# Mutating a nanobody against a bacterial transcriptional regulator

The target is a bacterial transcriptional regulator, or possibly one domain of it: MPMIATFYGIVIYMYWGDHPPPHLHAIYGGEEAILSIETGEIIAGALSRRTHRLVREWIILRQAELLDNWRKAENFVPLERVPGPDDADPDQNS

The starting nanobody, numbered sequentially along its chain: QVQLQESGGGLVQPGGSLRLSCAASGRIRSIYHASWFRQAPGKEREFVAVAIRLDGSTFYADSVQGRFTVSRDDAKNTVYLQMNSLKPEDTAVYYCAILAYLDDGGDPDYWGQGTQVTVSS

The two are predicted to dock like this:
């Protein structure tokens, strides 16, 4: 399954062969949304304000890795796991 | 826990059709995503199709677009793959995979054991 990250109970997925703009899926409990990788905003579905803020901040933190995975998905290449927000370089967060 | 059982595989001639089924058993509140993957001998497992609960969207690998249709029956927790205009390059073990919402917060990712599809003249 194309799960590329999990953090704070949130699960992040990306699918091969999907159409632009670059996006990912976030799931938390019974909530699901599709988010733009470029802006971190919800394209479809819904998340609570807290969950959305966490995912958006993570998207911005990991944007380069997420866009790289999107290019892999467009070419049907296996995706790479993307580090969660707590797996980030501590110097970048401080 | 959740178990997936695929069925409907078999031997078919080029140009033929098969319909795969995947029945999910267990305490599932809902299925977020239902997917099909396949693996031919000596190759890596590749994505075939997915059905999304959120908006009913479906996505397909380029190699099967227009020939395969994924669908789901959420009342039965069952996923289908209608395969038309089959080609020898479609020969593979087909795996069902689901992303499920469970009440107990367990791992949402489940895979079936696979069903063989062989397309030969």
């Amino acid at each position: 399954m194309p799960m590329i990250a999990t953090f704070y109970g949130i699960v992040i997925y990306m699918y091969w062969g999907d159409h632009p703009p670059p996006h990912l899926h976030a799931i938390y409990g019974g909530e699901e949304a599709i988010l733009s990788i470029e802006t971190g905003e919800i394209i479809a579905g819904a998340l609570s304000r807290r969950t959305h803020r966490l995912v958006r901040e993570w998207i911005i933190l990991r944007q380069a890795e997420l866009l790289d995975n999107w290019r892999k998905a467009e070419n049907f290449v296996p995706l790479e796991r993307v580090p969660g927000p707590d797996d980030a370089d501590p110097d970048q967060n401080s | 826990q959740v178990q997936l059982q695929e069925s409907g595989g078999g031997l078919v001639q080029p140009g033929g059709s098969l319909r795969l089924s995947c029945a999910a058993s267990g305490r599932i509140r809902s299925i977020y995503h239902a997917s099909w993957f396949r693996q031919a001998p000596g190759k890596e497992r590749e994505f075939v199709a997915v059905a999304i609960r959120l908006d009913g969207s479906t996505f397909y690998a380029d190699s099967v677009q227009g020939r395969f249709t994924v669908s789901r029956d959420d009342a039965k927790n069952t996923v289908y793959l209608q395969m038309n205009s089959l080609k020898p390059e479609d020969t593979a073990v087909y795996y069902c995979a689901i992303l499920a919402y469970l009440d107990d917060g367990g791992d949402p990712d489940y895979w079936g054991q696979g069903t063989q599809v062989t397309v030969s003249s």

All structures and changes in binding described here come from computer prediction, not from experiments.

1. The first mutant, I52W in CDR2, is predicted to destabilize the complex. In the parent, which for now is the starting design, Ile52 rests against the target's Tyr15 and His25. With tryptophan there, no reliable binding pose emerges. The indole ring is much larger than isoleucine and may not fit beside those target rings.

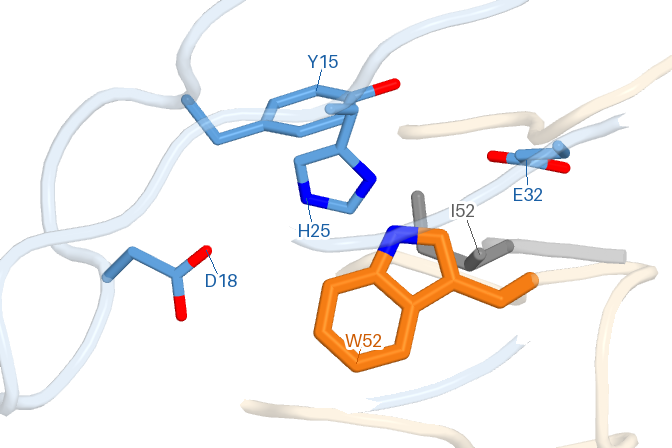
I52W beside the target's Tyr15, Asp18, His25 and Glu32, with the old side chain in gray, the new one in orange and target residues in blue. In every panel, a dashed line is a polar contact in that particular model; the text follows the consensus of the predictions, so the two can differ.

2. Y101L, in CDR3, is predicted to destabilize the complex. The parent's Tyr101 lies over the target loop at Gly29 and Gly30, where the lack of side chains leaves the backbone exposed. Branched leucine may sit awkwardly on that surface, but the mutant's placement is too uncertain to tell.

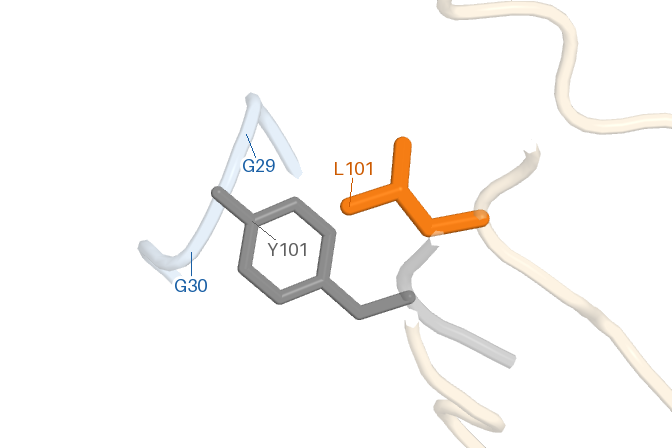
Y101L next to the target's Gly29 and Gly30.

3. With L54R in CDR2, the prediction is a less stable complex. The binder's Leu54 nestles among the target's Glu32, Ala33, Ile34, Ala44 and Gly45, a mostly nonpolar patch. Arginine could in principle pair with Glu32, yet the mutant finds no convincing pose. A long, charged side chain probably suits the patch poorly.

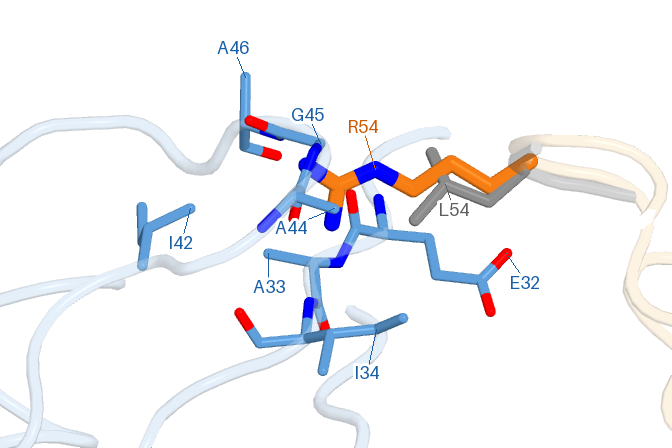
L54R laid onto the parent's pose, near the target's Glu32, Ala33, Ile34, Ala44 and Gly45.

4. Combining S35Q in CDR1, D55E in CDR2 and Y101L in CDR3 is predicted to destabilize the complex. The binder's Ser35 only grazes the target's Tyr15, and its Asp55 only grazes Ile34. Both are lengthened here, and the mutant cannot be placed with confidence. Since Y101L is unfavorable alone, this says little about the other two mutations.

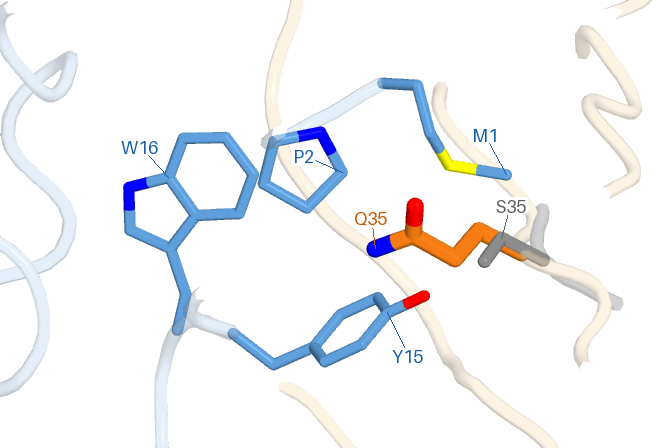
S35Q laid onto the parent's pose, with the target's Met1, Pro2, Tyr15 and Trp16.

5. F59L, in CDR2, is predicted to stabilize the complex. The binder's Phe59 leans on the target's Asp18, while Leu59 keeps that contact and also reaches Tyr15. The smaller, more flexible side chain seems to tuck in better against the tyrosine ring. This mutant becomes the parent.

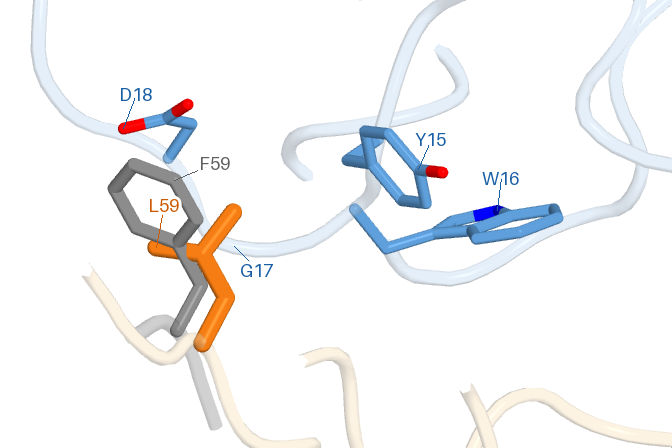
F59L alongside the target's Tyr15, Trp16, Gly17 and Asp18.

6. The L54F mutant is predicted to form a less stable complex. Phe54 still meets the target's Glu32, Ile34 and Gly45, but loses Ala33 and Ala44. Elsewhere, the binder's Tyr32 lets go of Gly30, and its His33 loses a hydrogen bond to the target's Tyr15. New packing by the binder's Phe47, Ile52 and Leu99, on Phe76, Tyr15 and Met3 respectively, does not make up for this. The rigid ring may shift the whole nanobody.

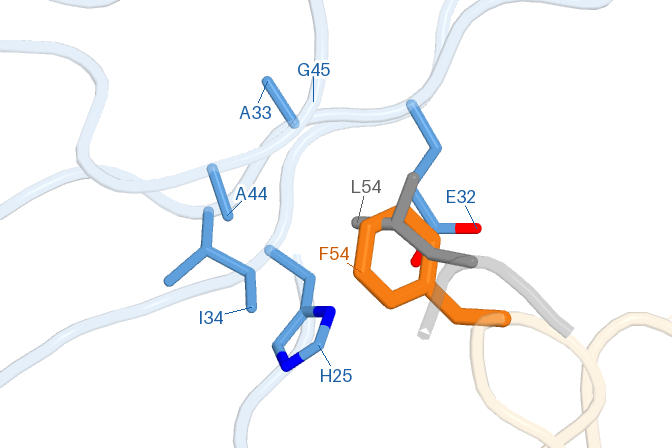
L54F among the target's His25, Glu32, Ala33, Ile34, Ala44 and Gly45.

7. Together, Y32D and H33N in CDR1 and L99F in CDR3 are predicted to destabilize the complex strongly. In the parent, Tyr32 covers the target's Ile27, Gly30 and Glu32 and hydrogen bonds to the backbone of Gly29 and Gly30. The binder's His33 sits against Tyr13, Tyr15, His25 and Glu32, with hydrogen bonds to Tyr15 and Glu32, while its Leu99 touches Tyr13 and Ile27. The mutant has no dependable pose. Removing both CDR1 rings and putting an acid near the target's Glu32 could be costly, but this mutant cannot apportion the blame.

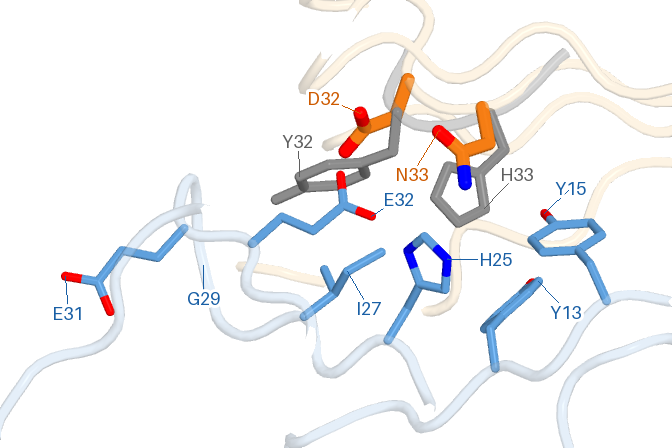
H33N and Y32D laid onto the parent's pose, facing the target's Tyr13, Tyr15, His25, Ile27, Gly29 and Glu32.

8. For R53I in CDR2, the prediction is a large destabilization. The binder's Arg53 makes only glancing contact with the target's Gly30, yet the isoleucine mutant cannot be positioned reliably. The contacts do not explain so large an effect.

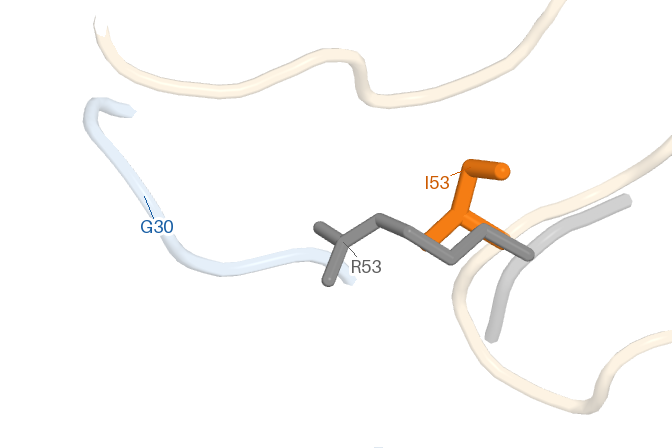
R53I near the target's Gly30.

9. Three CDR2 mutations, I52L, L54I and D55K, are jointly predicted to leave the complex much less stable. In the parent, Ile52 touches the target's His25, Leu54 fills its patch and Asp55 skims Ile34. No clear pose survives. Exchanging leucine and isoleucine preserves size but moves the branch point, which can matter in a snug site, although the charge reversal at position 55 could also be responsible.

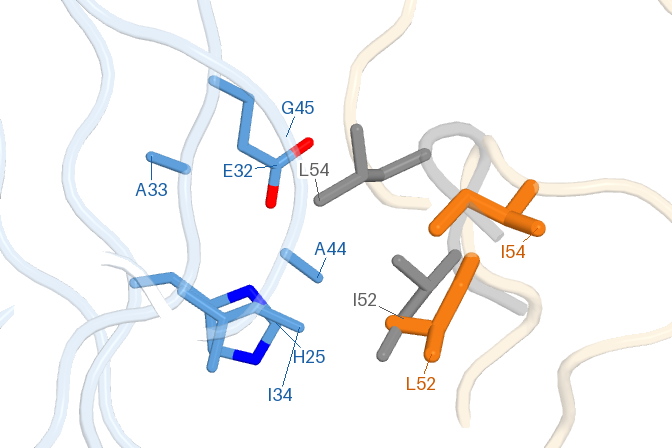
L54I and I52L laid onto the parent's pose, with the target's His25, Glu32, Ala33, Ile34, Ala44 and Gly45.

10. L54E is predicted to destabilize the complex sharply. It replaces leucine's nonpolar contacts with a carboxylate, and the model settles on no trustworthy arrangement. Burying a charge against the target's Ile34 and Ala44 is likely expensive, and repulsion from its Glu32 may explain why glutamate fares worse than arginine.

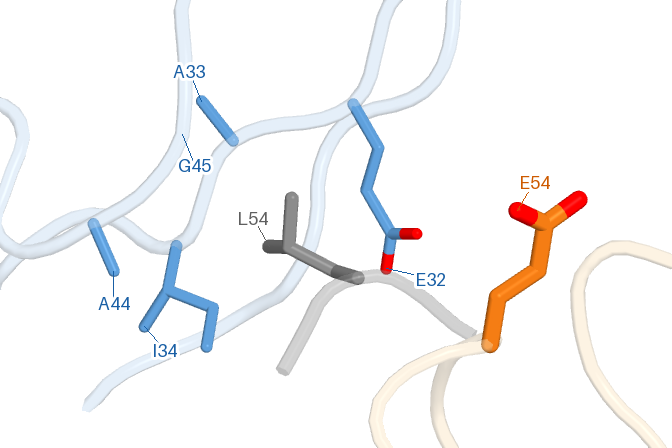
L54E laid onto the parent's pose, at the target's Glu32, Ala33, Ile34, Ala44 and Gly45.

11. The mutant carrying D55G, L59F and L99D is predicted to be far less stable in complex with the target. It removes Asp55's light touch on the target's Ile34, undoes the favorable leucine at position 59, and puts a charge where the binder's Leu99 meets Tyr13 and Ile27. Its pose is uncertain. The aspartate at position 99 is a plausible culprit, but is not tested alone.

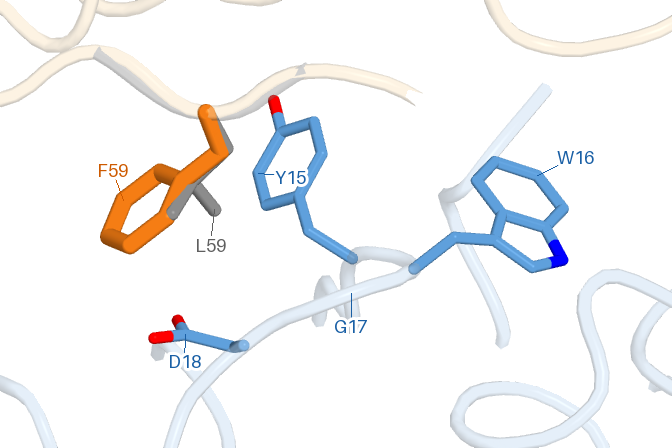
L59F laid onto the parent's pose, beside the target's Tyr15, Trp16, Gly17 and Asp18.

12. On its own, L99F is predicted to destabilize the complex severely. Leucine fits against the target's Tyr13 and Ile27, whereas phenylalanine yields no credible pose. Both are hydrophobic, so size or shape is the likely problem. This mutation could by itself account for the outcome of mutant 7.

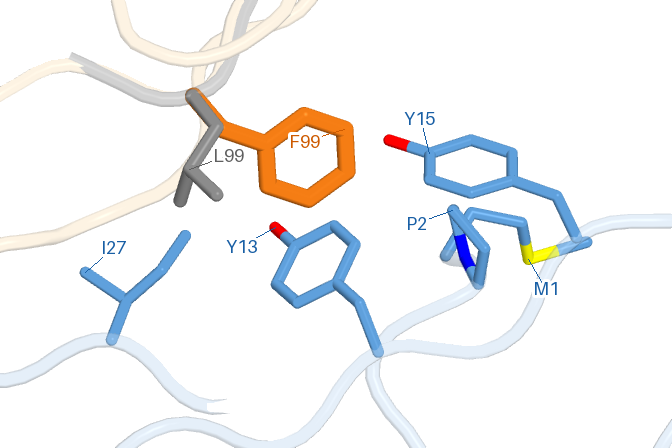
L99F laid onto the parent's pose, with the target's Met1, Pro2, Tyr13, Tyr15 and Ile27.

13. Y32F, in CDR1, is predicted to make the complex more stable. The binder's Phe32 keeps the ring contacts with the target's Ile27, Gly30 and Glu32, while the hydrogen bonds to the Gly29 and Gly30 backbone disappear. The binder's Ile52 also regains contact with Tyr15. Ring packing appears to matter more here than those hydrogen bonds, which may not repay the cost of taking a hydroxyl out of water. Y32F joins F59L in the parent.

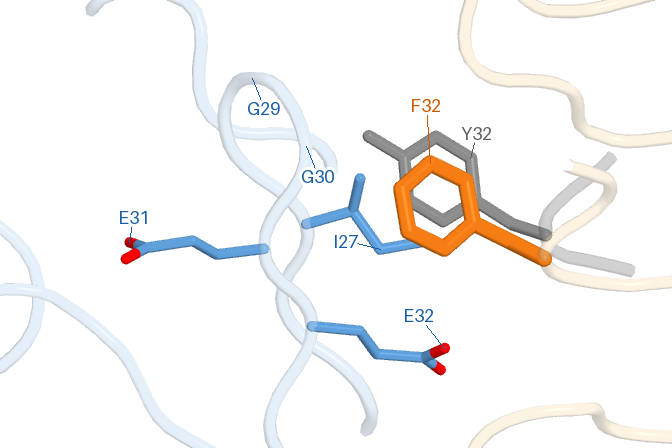
Y32F against the target's Ile27, Gly29, Gly30, Glu31 and Glu32.

14. Predicted stability of the complex falls with L54M. Methionine keeps leucine's contacts with the target's Glu32, Ala33, Ile34 and Ala44 but misses Gly45, while the binder's Ala61 picks up a contact with Phe76. An unbranched, flexible chain probably fills the patch less well, despite its similar chemistry.

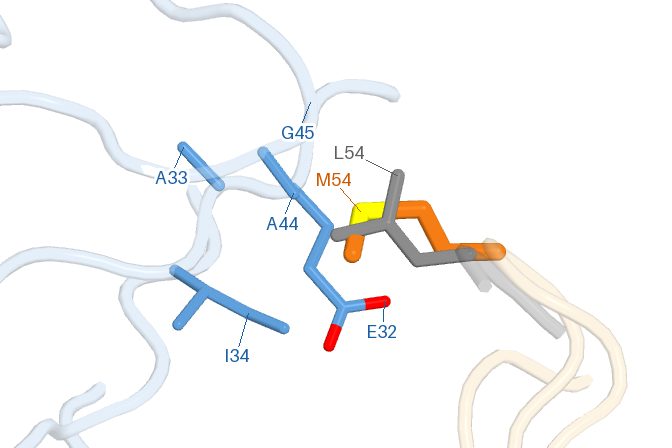
L54M among the target's Glu32, Ala33, Ile34, Ala44 and Gly45.

15. A trio of CDR3 mutations, Y101S, P108L and D109E, is predicted to stabilize the complex greatly. The parent's Asp109 only brushes the target's Met1 and Tyr13. Glu109, longer by a methylene, packs against Met1 and hydrogen bonds to its backbone and to Tyr13. Ser101 gives up tyrosine's packing on Gly29 and Gly30 and only skims Gly30, so a ring is not essential there. Neither proline nor leucine at position 108 contacts the target consistently, though losing proline may free the loop. Glutamate's reach is the most visible explanation, but no mutant isolates it. All three mutations pass into the parent.

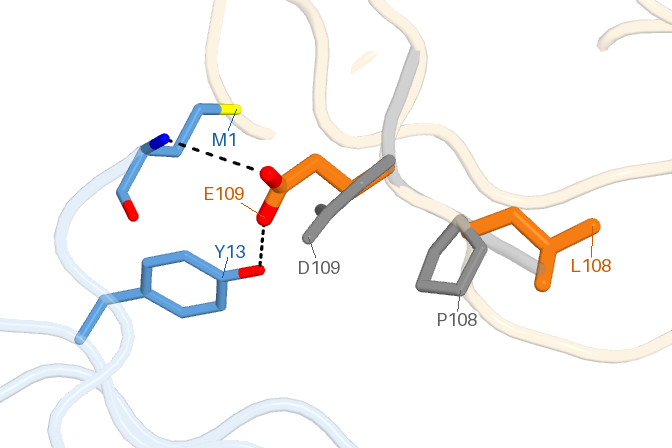
D109E and P108L with the target's Met1 and Tyr13.

16. F32H is predicted to destabilize the complex markedly. The binder's His32 still touches the target's Ile27 and Gly30, and trades packing on Glu32 for a hydrogen bond to it. Next door, the binder's His33 loses its own hydrogen bond to Glu32 and its contact with His25. Its Phe47 also loses Tyr15 while gaining Phe76. The two histidines may compete for the same glutamate, so the new bond comes at the expense of an established one.

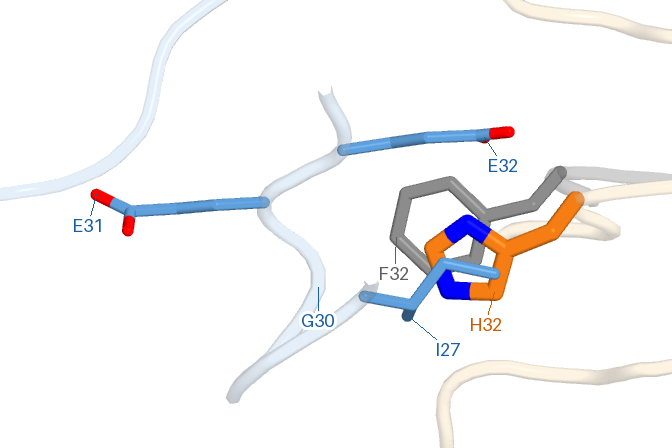
F32H beside the target's Ile27, Gly30, Glu31 and Glu32.

The best design is mutant 15, which carries Y32F, F59L, Y101S, P108L and D109E. It has a confidently modelled interface and is predicted to form a far more stable complex than the starting nanobody.

Its sequence is: QVQLQESGGGLVQPGGSLRLSCAASGRIRSIFHASWFRQAPGKEREFVAVAIRLDGSTLYADSVQGRFTVSRDDAKNTVYLQMNSLKPEDTAVYYCAILASLDDGGDLEYWGQGTQVTVSS

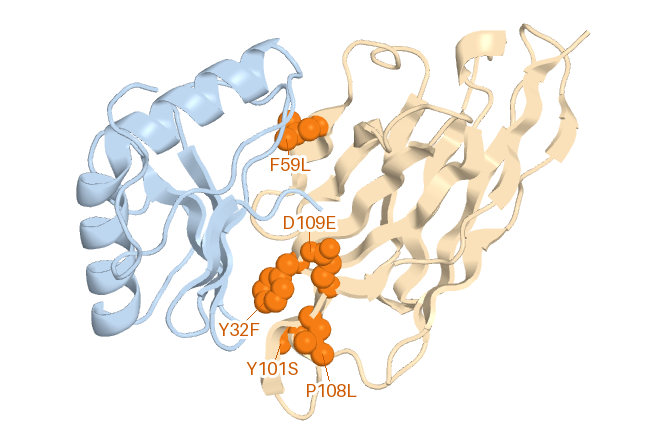
The final complex, with the target in pale blue, the binder in pale orange and the side chains that differ from the start as orange spheres.

For this target, the predictions favor closely fitted nonpolar side chains around a few well-placed polar ones. On the binder, that means Phe32 over the target's Ile27 and Gly30, Ile52 against Tyr15 and His25, Leu59 against Tyr15 and Asp18, and Leu99 against Met1, Tyr13 and Ile27. Position 54 prefers leucine over every substitute tried in the patch around the target's Ile34 and Ala44. The framework contributes too, with Phe47 on the target's Tyr15 and Trp16, and Phe37 and Trp111 on Met1.

The favored design's hydrogen bonds run from His33 to the target's Tyr15 and Glu32, from Asp107 to the Gly29 backbone, and from Glu109 to the Met1 backbone and Tyr13, though none of these binder residues is tested alone. The predictions argue against bulky rings at binder positions 52, 54 and 99, either charge at 54, histidine at 32, and replacing Arg53 with isoleucine, however marginal its contact looks.